An exposed tryptophan precedes the active-site cysteines of thioredoxin, offering a broad ring for a binder to pack against. Here the target was thioredoxin from Amphimedon queenslandica, and the binder was a nanobody. None of the designs was made or assayed; structures and binding effects alike are predictions.

Target sequence: MFITARRDEYDIKDDADFKKRVLENKKPVVVDFHAVWCGPCRDLAPKLSKIVNSRDNKVDLAKVNIDHHQELAVNYGVAAVPTVMLMKDGKMITSFLGLISDKEIEDFVPKE

Starting nanobody: EVQLVESGGGLVQPGGSLRLSCAASGGSLLTDGVGWFRQAPGKEREFVAAIITSEDDIAYADSVKGRFTISADNSKNTAYLQMNSLKPEDTAVYYCAKIDGYRLTDWGQGTLVTVSS

Predicted starting complex, target first:
């Protein structure tokens, strides 16, 4: 059976979901660590979503609410939000903290 | 370092109301914001409500929207959480924390709210 929900953007539900959809993903994954109380997170989220969507399903956007996934945030050293990480082959390649320019976000997100 | 003390918790019947207070000393509470959080037995702490000073905004968890109201009195260096239409699911220890830019600091020790018939 071949079932694919072709969503390149998703909310991480638990550690197993993170392992499957981020660590074991064959595509690069942009991981957005965020919180509801974080004003800059609200400004960043639509910008990331738009840019990732423009990559023709070659990059995923995984959203991690740190208030619901406290252990995961600690394991990746996330002490502040927004923290965005580029993950590939199960490893963190690079990251940024806070709200950065549209050009910097565009450059951060892989084109392929 | 700011010290936060929560008060106002107690036992209340479903449908009832409580008002929690978060009094701060040793510094200003509302410089960047303040949040209310709760932790039910056996569960992780979860977000309830926040005043986000940098955005002139207030945020609520979906589970409490329309029932809870966060407010503050800067002259008393105190934040409040008005909790109406309480449900058994709202039973938890409630904490306040200072928002320091992009992170949470200076947690209080908590106040217990029990909603039970």
């Amino acid at each position: 059976m071949f079932i694919t929900a072709r969503r390149d953007e998703y909310d991480i539900k638990d550690d197993a979901d993170f392992k499957k959809r981020v660590l074991e993903n064959k595509k690069p994954v942009v991981v957005d660590f965020h919180a509801v109380w974080c004003g800059p997170c609200r400004d960043l989220a639509p910008k990331l979503s738009k840019i990732v969507n423009s990559r023709d399903n070659k990059v995923d956007l995984a959203k991690v609410n740190i208030d619901h996934h406290q252990e995961l945030a600690v394991n990746y050293g996330v002490a502040a939000v927004p923290t965005v990480m580029l993950m590939k082959d199960g490893k963190m390649i690079t990251s940024f903290l806070g709200l950065i320019s549209d050009k910097e976000i565009e450059d951060f997100v892989p084109k392929e | 370092e700011v010290q936060l003390v929560e008060s106002g918790g107690g036992l209340v019947q479903p449908g009832g109301s409580l008002r929690l207070s978060c009094a701060a000393s040793g510094g200003s509470l509302l410089t960047d914001g303040v949040g209310w959080f709760r932790q039910a037995p056996g569960k992780e702490r979860e977000f309830v409500a926040a005043i986000i000073t940098s955005e002139d905004d207030i945020a609520y968890a979906d589970s409490v929207k329309g029932r809870f109201t966060i407010s503050a009195d800067n002259s008393k260096n105190t934040a409040y959480l008005q909790m109406n239409s309480l449900k058994p699911e709202d039973t938890a220890v409630y904490y306040c924390a200072k928002i320091d830019g992009y992170r949470l600091t200076d947690w209080g020790q908590g106040t217990l709210v029990t909603v039970s018939s």

Residues are numbered sequentially along each chain, not by an antibody scheme. In the starting model, nanobody Phe37, Phe47, Ile52, Ile99 and Leu104 surrounded target Trp37. In the binder's CDR3 loop, Tyr102 formed a backbone hydrogen bond with target Val81, and Arg103 lay against target Ala79 and Ala80. Asp57, in CDR2, made a salt bridge with target Arg42. Each nanobody mutant was built on and compared with the baseline, the best design up to that point.

## Mutant 1

Leu30Ser with Gly101Glu gave tighter computed binding and became the baseline. Position 30, in CDR1, made no lasting contact, and Glu101, in CDR3, only grazed target Ala80. Elsewhere, Tyr102 gained packing on target Trp37 and Cys38, Ala50 replaced Ile52 against Trp37, and Glu55 lost contact with target Gly39 and Asp43. Better packing and less repulsion from Asp43 may explain the gain, though neither substitution could be credited alone.

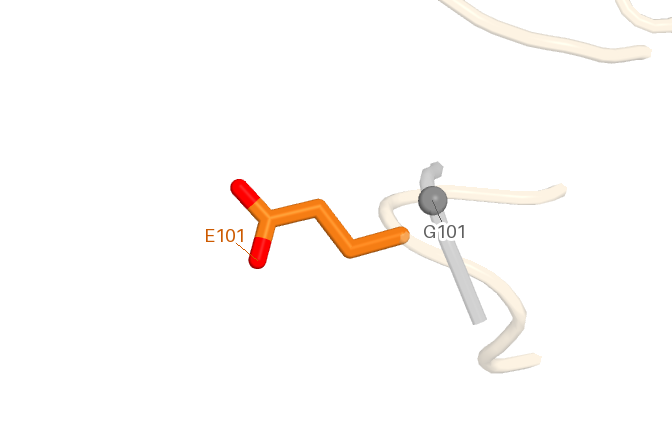
Gly101Glu, with the old residue gray and the new orange; target residues, blue in these close-ups, are too distant to appear here. Here and below, any dashes link polar atoms that lie close in one sampled model; the discussion ignores those that don't recur across predictions.

## Mutant 2

With Glu101Tyr and Tyr102Asn, the binder showed a predicted loss in affinity. Asn102 kept the backbone bond, which needs no particular side chain, but gave up packing on target Trp37, Cys38, Pro40 and Val81. Tyr101 reached Pro40, apparently without compensating for a small polar residue on this nonpolar patch.

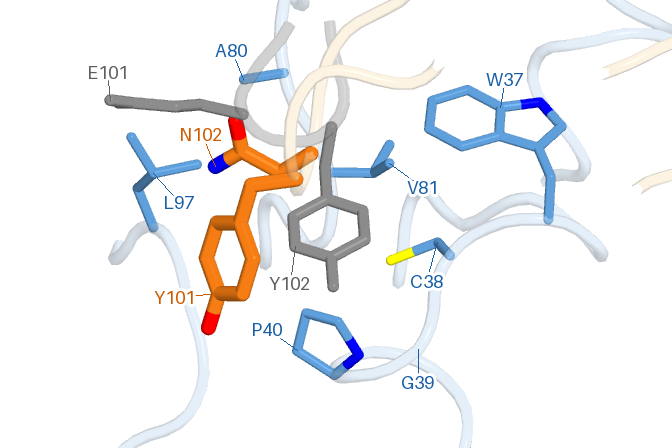
Glu101Tyr and Tyr102Asn near target Trp37, Cys38, Pro40 and Val81.

## Mutant 3

The Ile99Met and Tyr102Val substitutions sharply reduced predicted affinity. Met99 still touched target Trp37, but Val102 retained only its backbone bond and packing with target Val81. Valine was probably too short to span the patch.

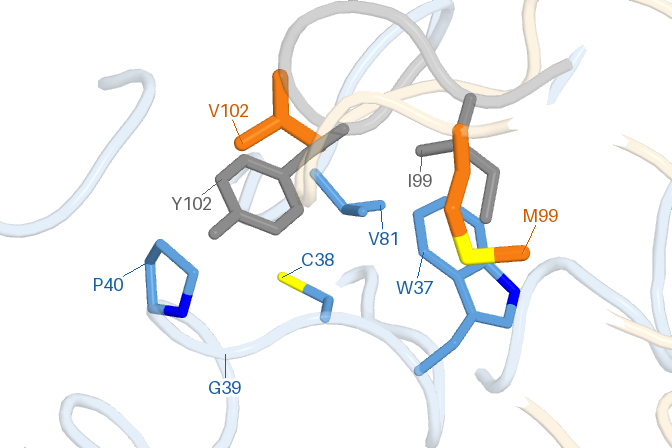
Ile99Met and Tyr102Val near target Trp37, Pro40 and Val81.

## Mutant 4

According to the model, Asp57Glu with Ile99Trp decreased binding. Glu57 preserved the salt bridge to target Arg42, and Trp99 packed on target Trp37. However, Phe47, Ala50 and Tyr102 all lost that ring, although Ile52 regained it. The bulky Trp99 may have displaced its neighbors.

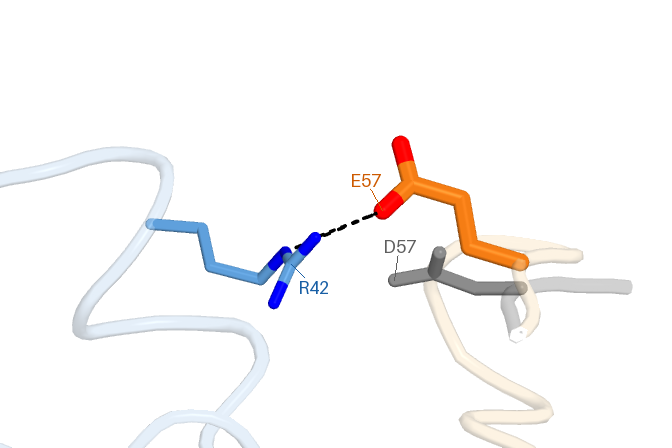
Asp57Glu beside target Arg42, with the old binder laid onto the new pose.

## Mutant 5

Following Tyr102Phe and Leu104Ile, the modelled complex was less stable. Ile104 packed on target Trp37 as leucine had. Phe102, lacking only tyrosine's hydroxyl, kept the backbone bond and packing on target Pro40 and Val81 but lost Trp37 and Cys38.

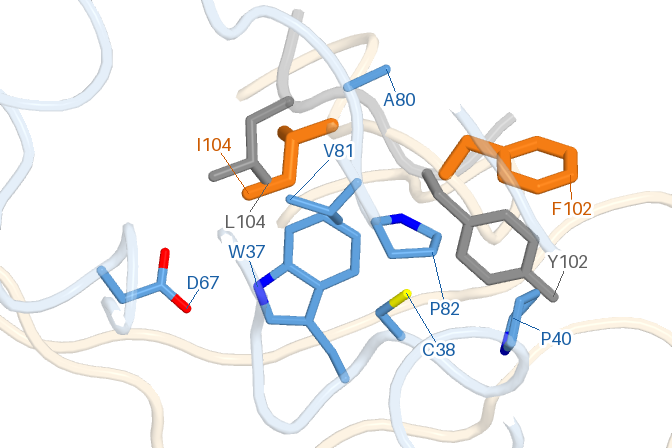
Tyr102Phe and Leu104Ile near target Trp37, Cys38, Pro40 and Val81.

## Mutant 6

Arg103Lys with Leu104Ser brought a large decrease in predicted binding. The original residues had covered target Ala79, Ala80 and Trp37, whereas the mutant could not be placed reliably. Retaining a positive charge was evidently insufficient, at least with a small polar serine replacing leucine.

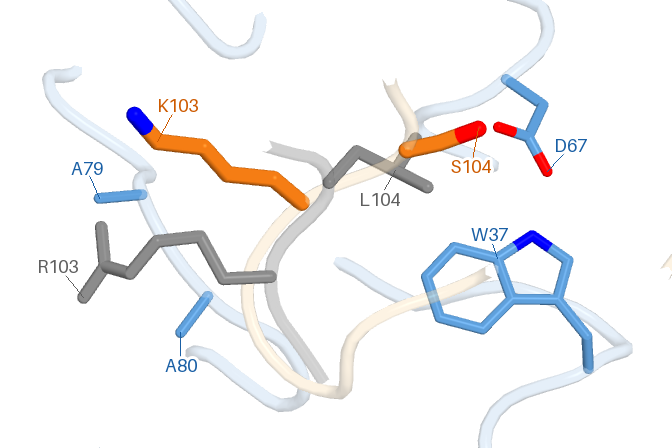
Arg103Lys and Leu104Ser near target Trp37, Ala79 and Ala80.

## Mutant 7

Tyr102Leu with Leu104Ile left computed binding about the same, and the baseline stood. Leu102 made the same contacts as Phe102 in mutant 5, which differed only at this position, so an aromatic ring appeared dispensable. Glu101 gained packing on target Pro40, but the contacts did not clearly explain leucine's advantage over phenylalanine.

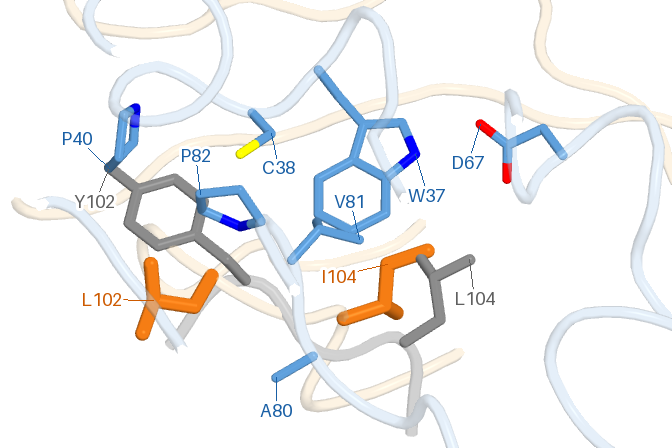
Tyr102Leu and Leu104Ile near target Trp37, Pro40 and Val81.

## Mutant 8

After Asp57Asn and Tyr102Met, predicted affinity fell. Met102 reproduced tyrosine's contacts, while neutral Asn57 merely brushed target Gly39 and Arg42. The missing salt bridge was the likelier cause.

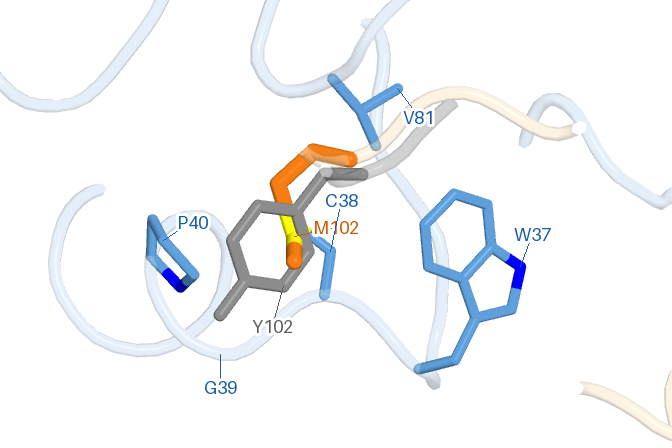
Tyr102Met near target Trp37, Cys38, Pro40 and Val81.

## Mutant 9

The Leu29Ser and Thr53Val substitutions enhanced predicted affinity and were carried forward. Neither position, in CDR1 and CDR2 respectively, held a steady contact before or after, so the interface offered no explanation. An effect on loop shape was possible.

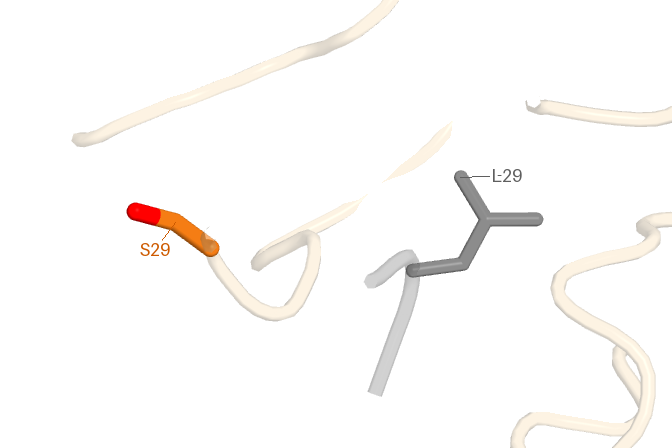
Leu29Ser, with the old binder laid onto the new pose and no target residue in range.

## Mutant 10

In the model, Ala50Leu with Ala59Ser greatly decreased binding, leaving no dependable pose. Both CDR2 alanines had touched target Trp37, and Ala59 also met target Val36. Such close packing may have left little room for larger side chains.

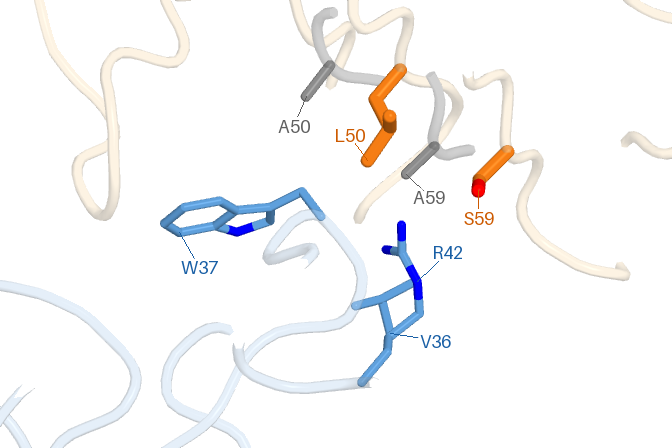
Ala50Leu and Ala59Ser near target Val36, Trp37 and Arg42.

## Mutant 11

Following Glu101Gly and Arg103Asn, the predicted complex was far less stable, and its geometry was uncertain. Glycine had been tolerated at 101 in the starting design, so suspicion fell on losing arginine's long side chain from target Ala79 and Ala80.

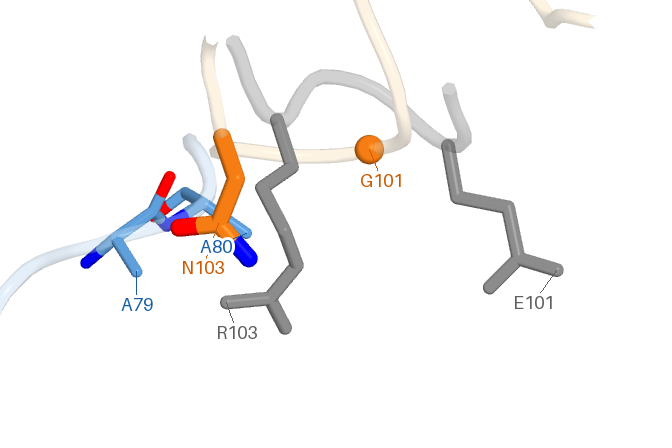
Glu101Gly and Arg103Asn near target Ala79 and Ala80, with the mutant laid onto the baseline pose.

## Mutant 12

Tyr102Arg with Arg103Met caused a steep drop in computed binding, and no convincing arrangement emerged. A charge at 102 would plausibly suit the nonpolar patch around target Pro40 poorly, but the loss of Arg103 could also have been responsible.

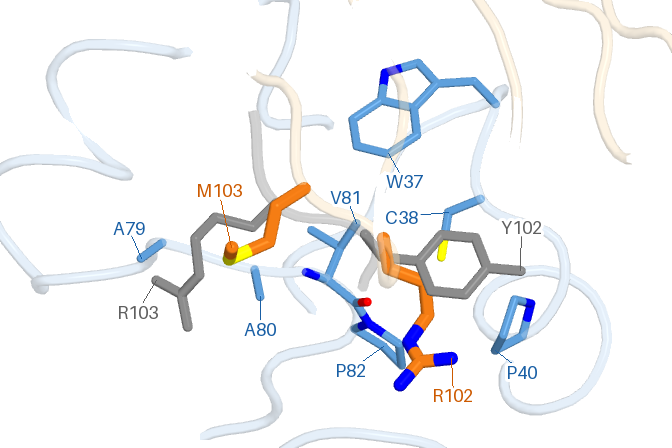
Tyr102Arg and Arg103Met near target Pro40, Ala79, Ala80 and Val81.

## Mutant 13

Asp57Glu with Leu104Val gave much weaker computed binding. Unlike in mutant 4, Glu57 scarcely reached target Arg42, suggesting that the longer acid bridged less reliably. Val104 still touched target Trp37, though with less hydrophobic surface to offer.

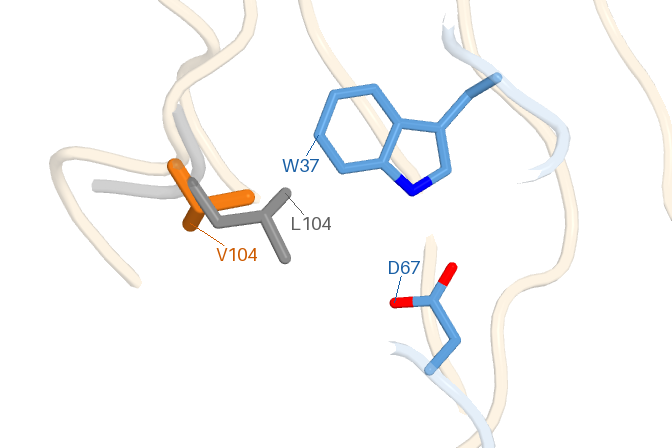
Leu104Val near target Trp37 and Asp67.

## Mutant 14

With Tyr102Asn and Arg103His, the binder suffered a large predicted loss in affinity and had no trustworthy pose. Both replacements were shorter polar residues, probably unable to cover the target surface from Pro40 to Ala79.

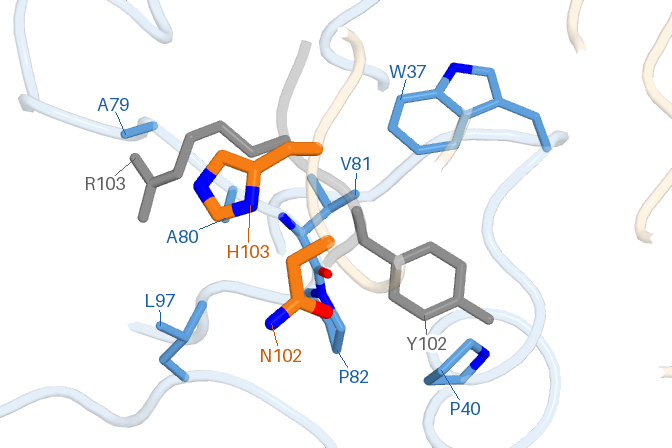
Tyr102Asn and Arg103His near target Pro40, Ala79, Ala80 and Val81.

## Mutant 15

The Ala59Met and Leu104Ile substitutions greatly reduced predicted affinity. Met59 packed on target Arg42 instead of Val36 and Trp37. Ile104 stayed on Trp37, while Ala50 lost that contact and binder Phe37 gained it. Since mutant 7 had tolerated Ile104, the oversized methionine was the more probable cause.

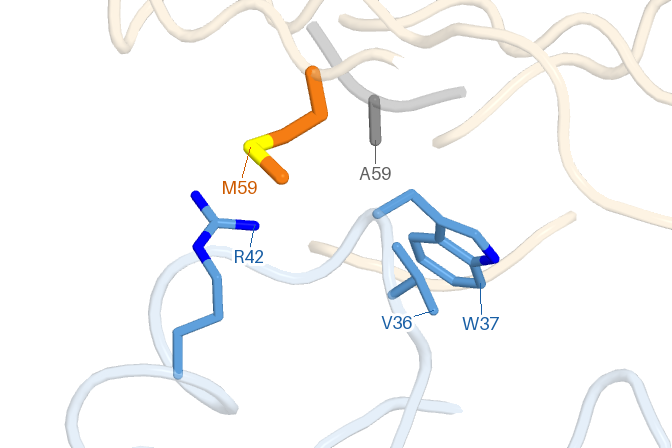
Ala59Met near target Val36, Trp37 and Arg42.

## Mutant 16

According to the model, Tyr102Trp with Leu104Ala decreased binding severely, and the binder's position became unclear. Both original residues had packed on target Trp37. Alanine may have left a gap there, and the larger ring at 102 may have fitted poorly.

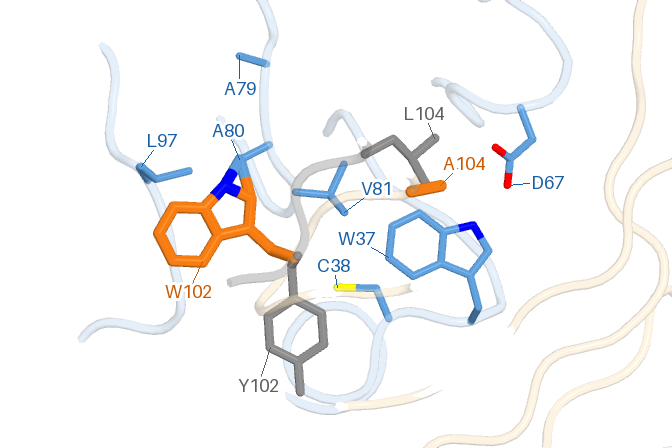
Tyr102Trp and Leu104Ala near target Trp37, Cys38 and Val81.

## Mutant 17

Following Tyr102Ile and Leu104Ser, the modelled complex was much less stable and lacked a well-defined pose. Serine again removed hydrophobic bulk beside target Trp37, while isoleucine, β-branched like valine, may have been ill shaped for position 102.

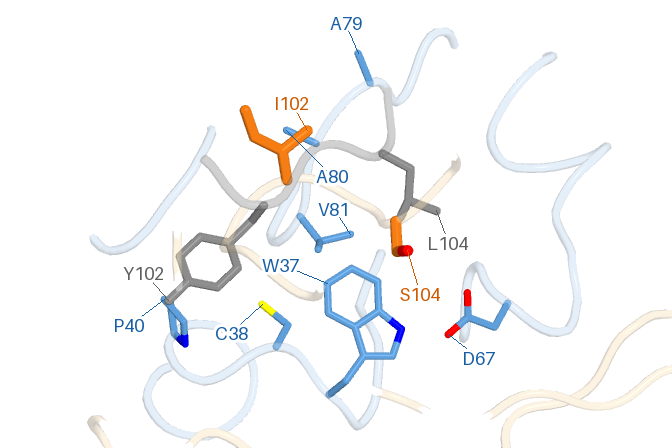
Tyr102Ile and Leu104Ser near target Trp37, Pro40 and Val81.

## Mutant 18

Val34Thr with Leu104Ile increased predicted binding and became the baseline. Position 34, in CDR1, made no lasting contact with either side chain, and Ile104 packed on target Trp37 as leucine had. The contacts did not account for the gain or assign it to either substitution.

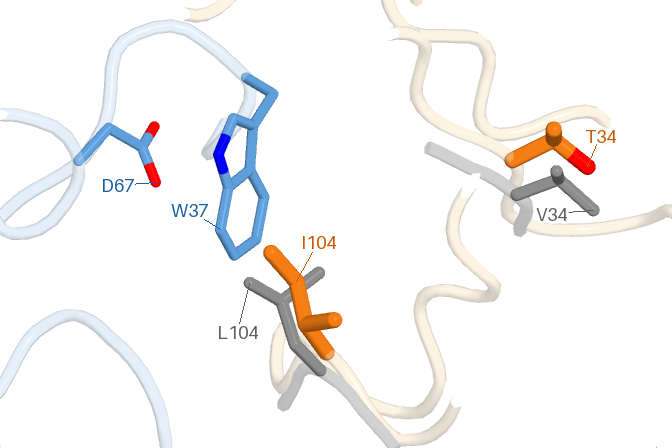
Val34Thr and Leu104Ile, with target Trp37 and Asp67.

## Mutant 19

Arg103Asp with Ile104Leu gave far weaker computed binding. Short, acidic Asp103 only skimmed target Trp37 and Ala79, losing arginine's packing on Ala79 and Ala80, and framework Arg45 lost its hydrogen bond to target Gln70. Leu104 still met Trp37 and had served earlier baselines, which implicated the aspartate.

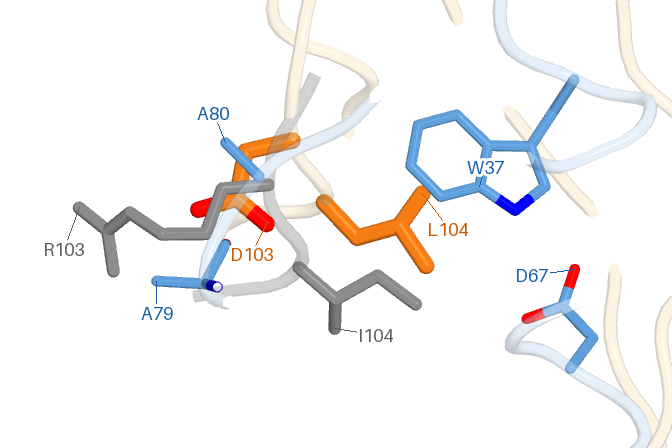
Arg103Asp and Ile104Leu near target Trp37, Ala79 and Ala80.

## The resulting design

Mutant 18 was the best design, carrying Leu29Ser, Leu30Ser, Val34Thr, Thr53Val, Gly101Glu and Leu104Ile. It was predicted to bind far better than the starting nanobody, with a confidently modelled interface.

Final nanobody: EVQLVESGGGLVQPGGSLRLSCAASGGSSSTDGTGWFRQAPGKEREFVAAIIVSEDDIAYADSVKGRFTISADNSKNTAYLQMNSLKPEDTAVYYCAKIDEYRITDWGQGTLVTVSS

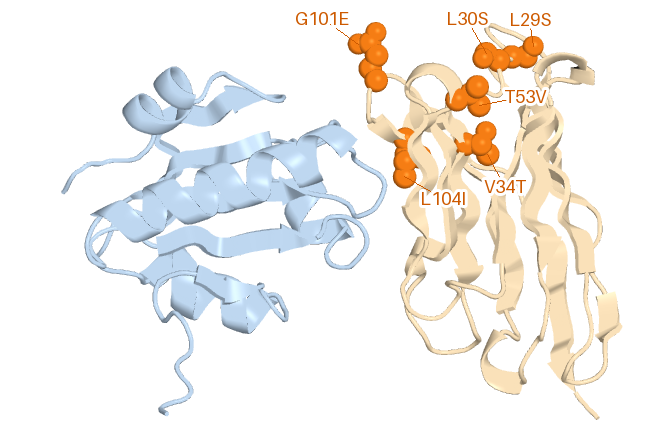
The final complex, with the target pale blue, the binder pale orange and side chains that differ from the start as orange spheres.

The predictions favored a close hydrophobic enclosure of target Trp37, built from binder Phe47, Ala50, Ile99, Tyr102 and isoleucine or leucine at 104. Alanine suited positions 50 and 59, the latter against target Val36. Position 102 favored tyrosine, with leucine tolerated, covering target Pro40 and Val81 while bonding to the Val81 backbone. Around this core, the models favored Arg103 along target Ala79 and Ala80 and Asp57 opposite target Arg42, and retained the bond from Arg45 to target Gln70.

Because substitutions came in pairs, individual effects remained inferences. The predictions nevertheless argued against replacing Arg103 or Asp57, enlarging 50, 59 or 99, shrinking 104, or placing asparagine, arginine or a β-branched residue at 102. Every predicted gain preserved the character of the main contacts and included a change outside the interface.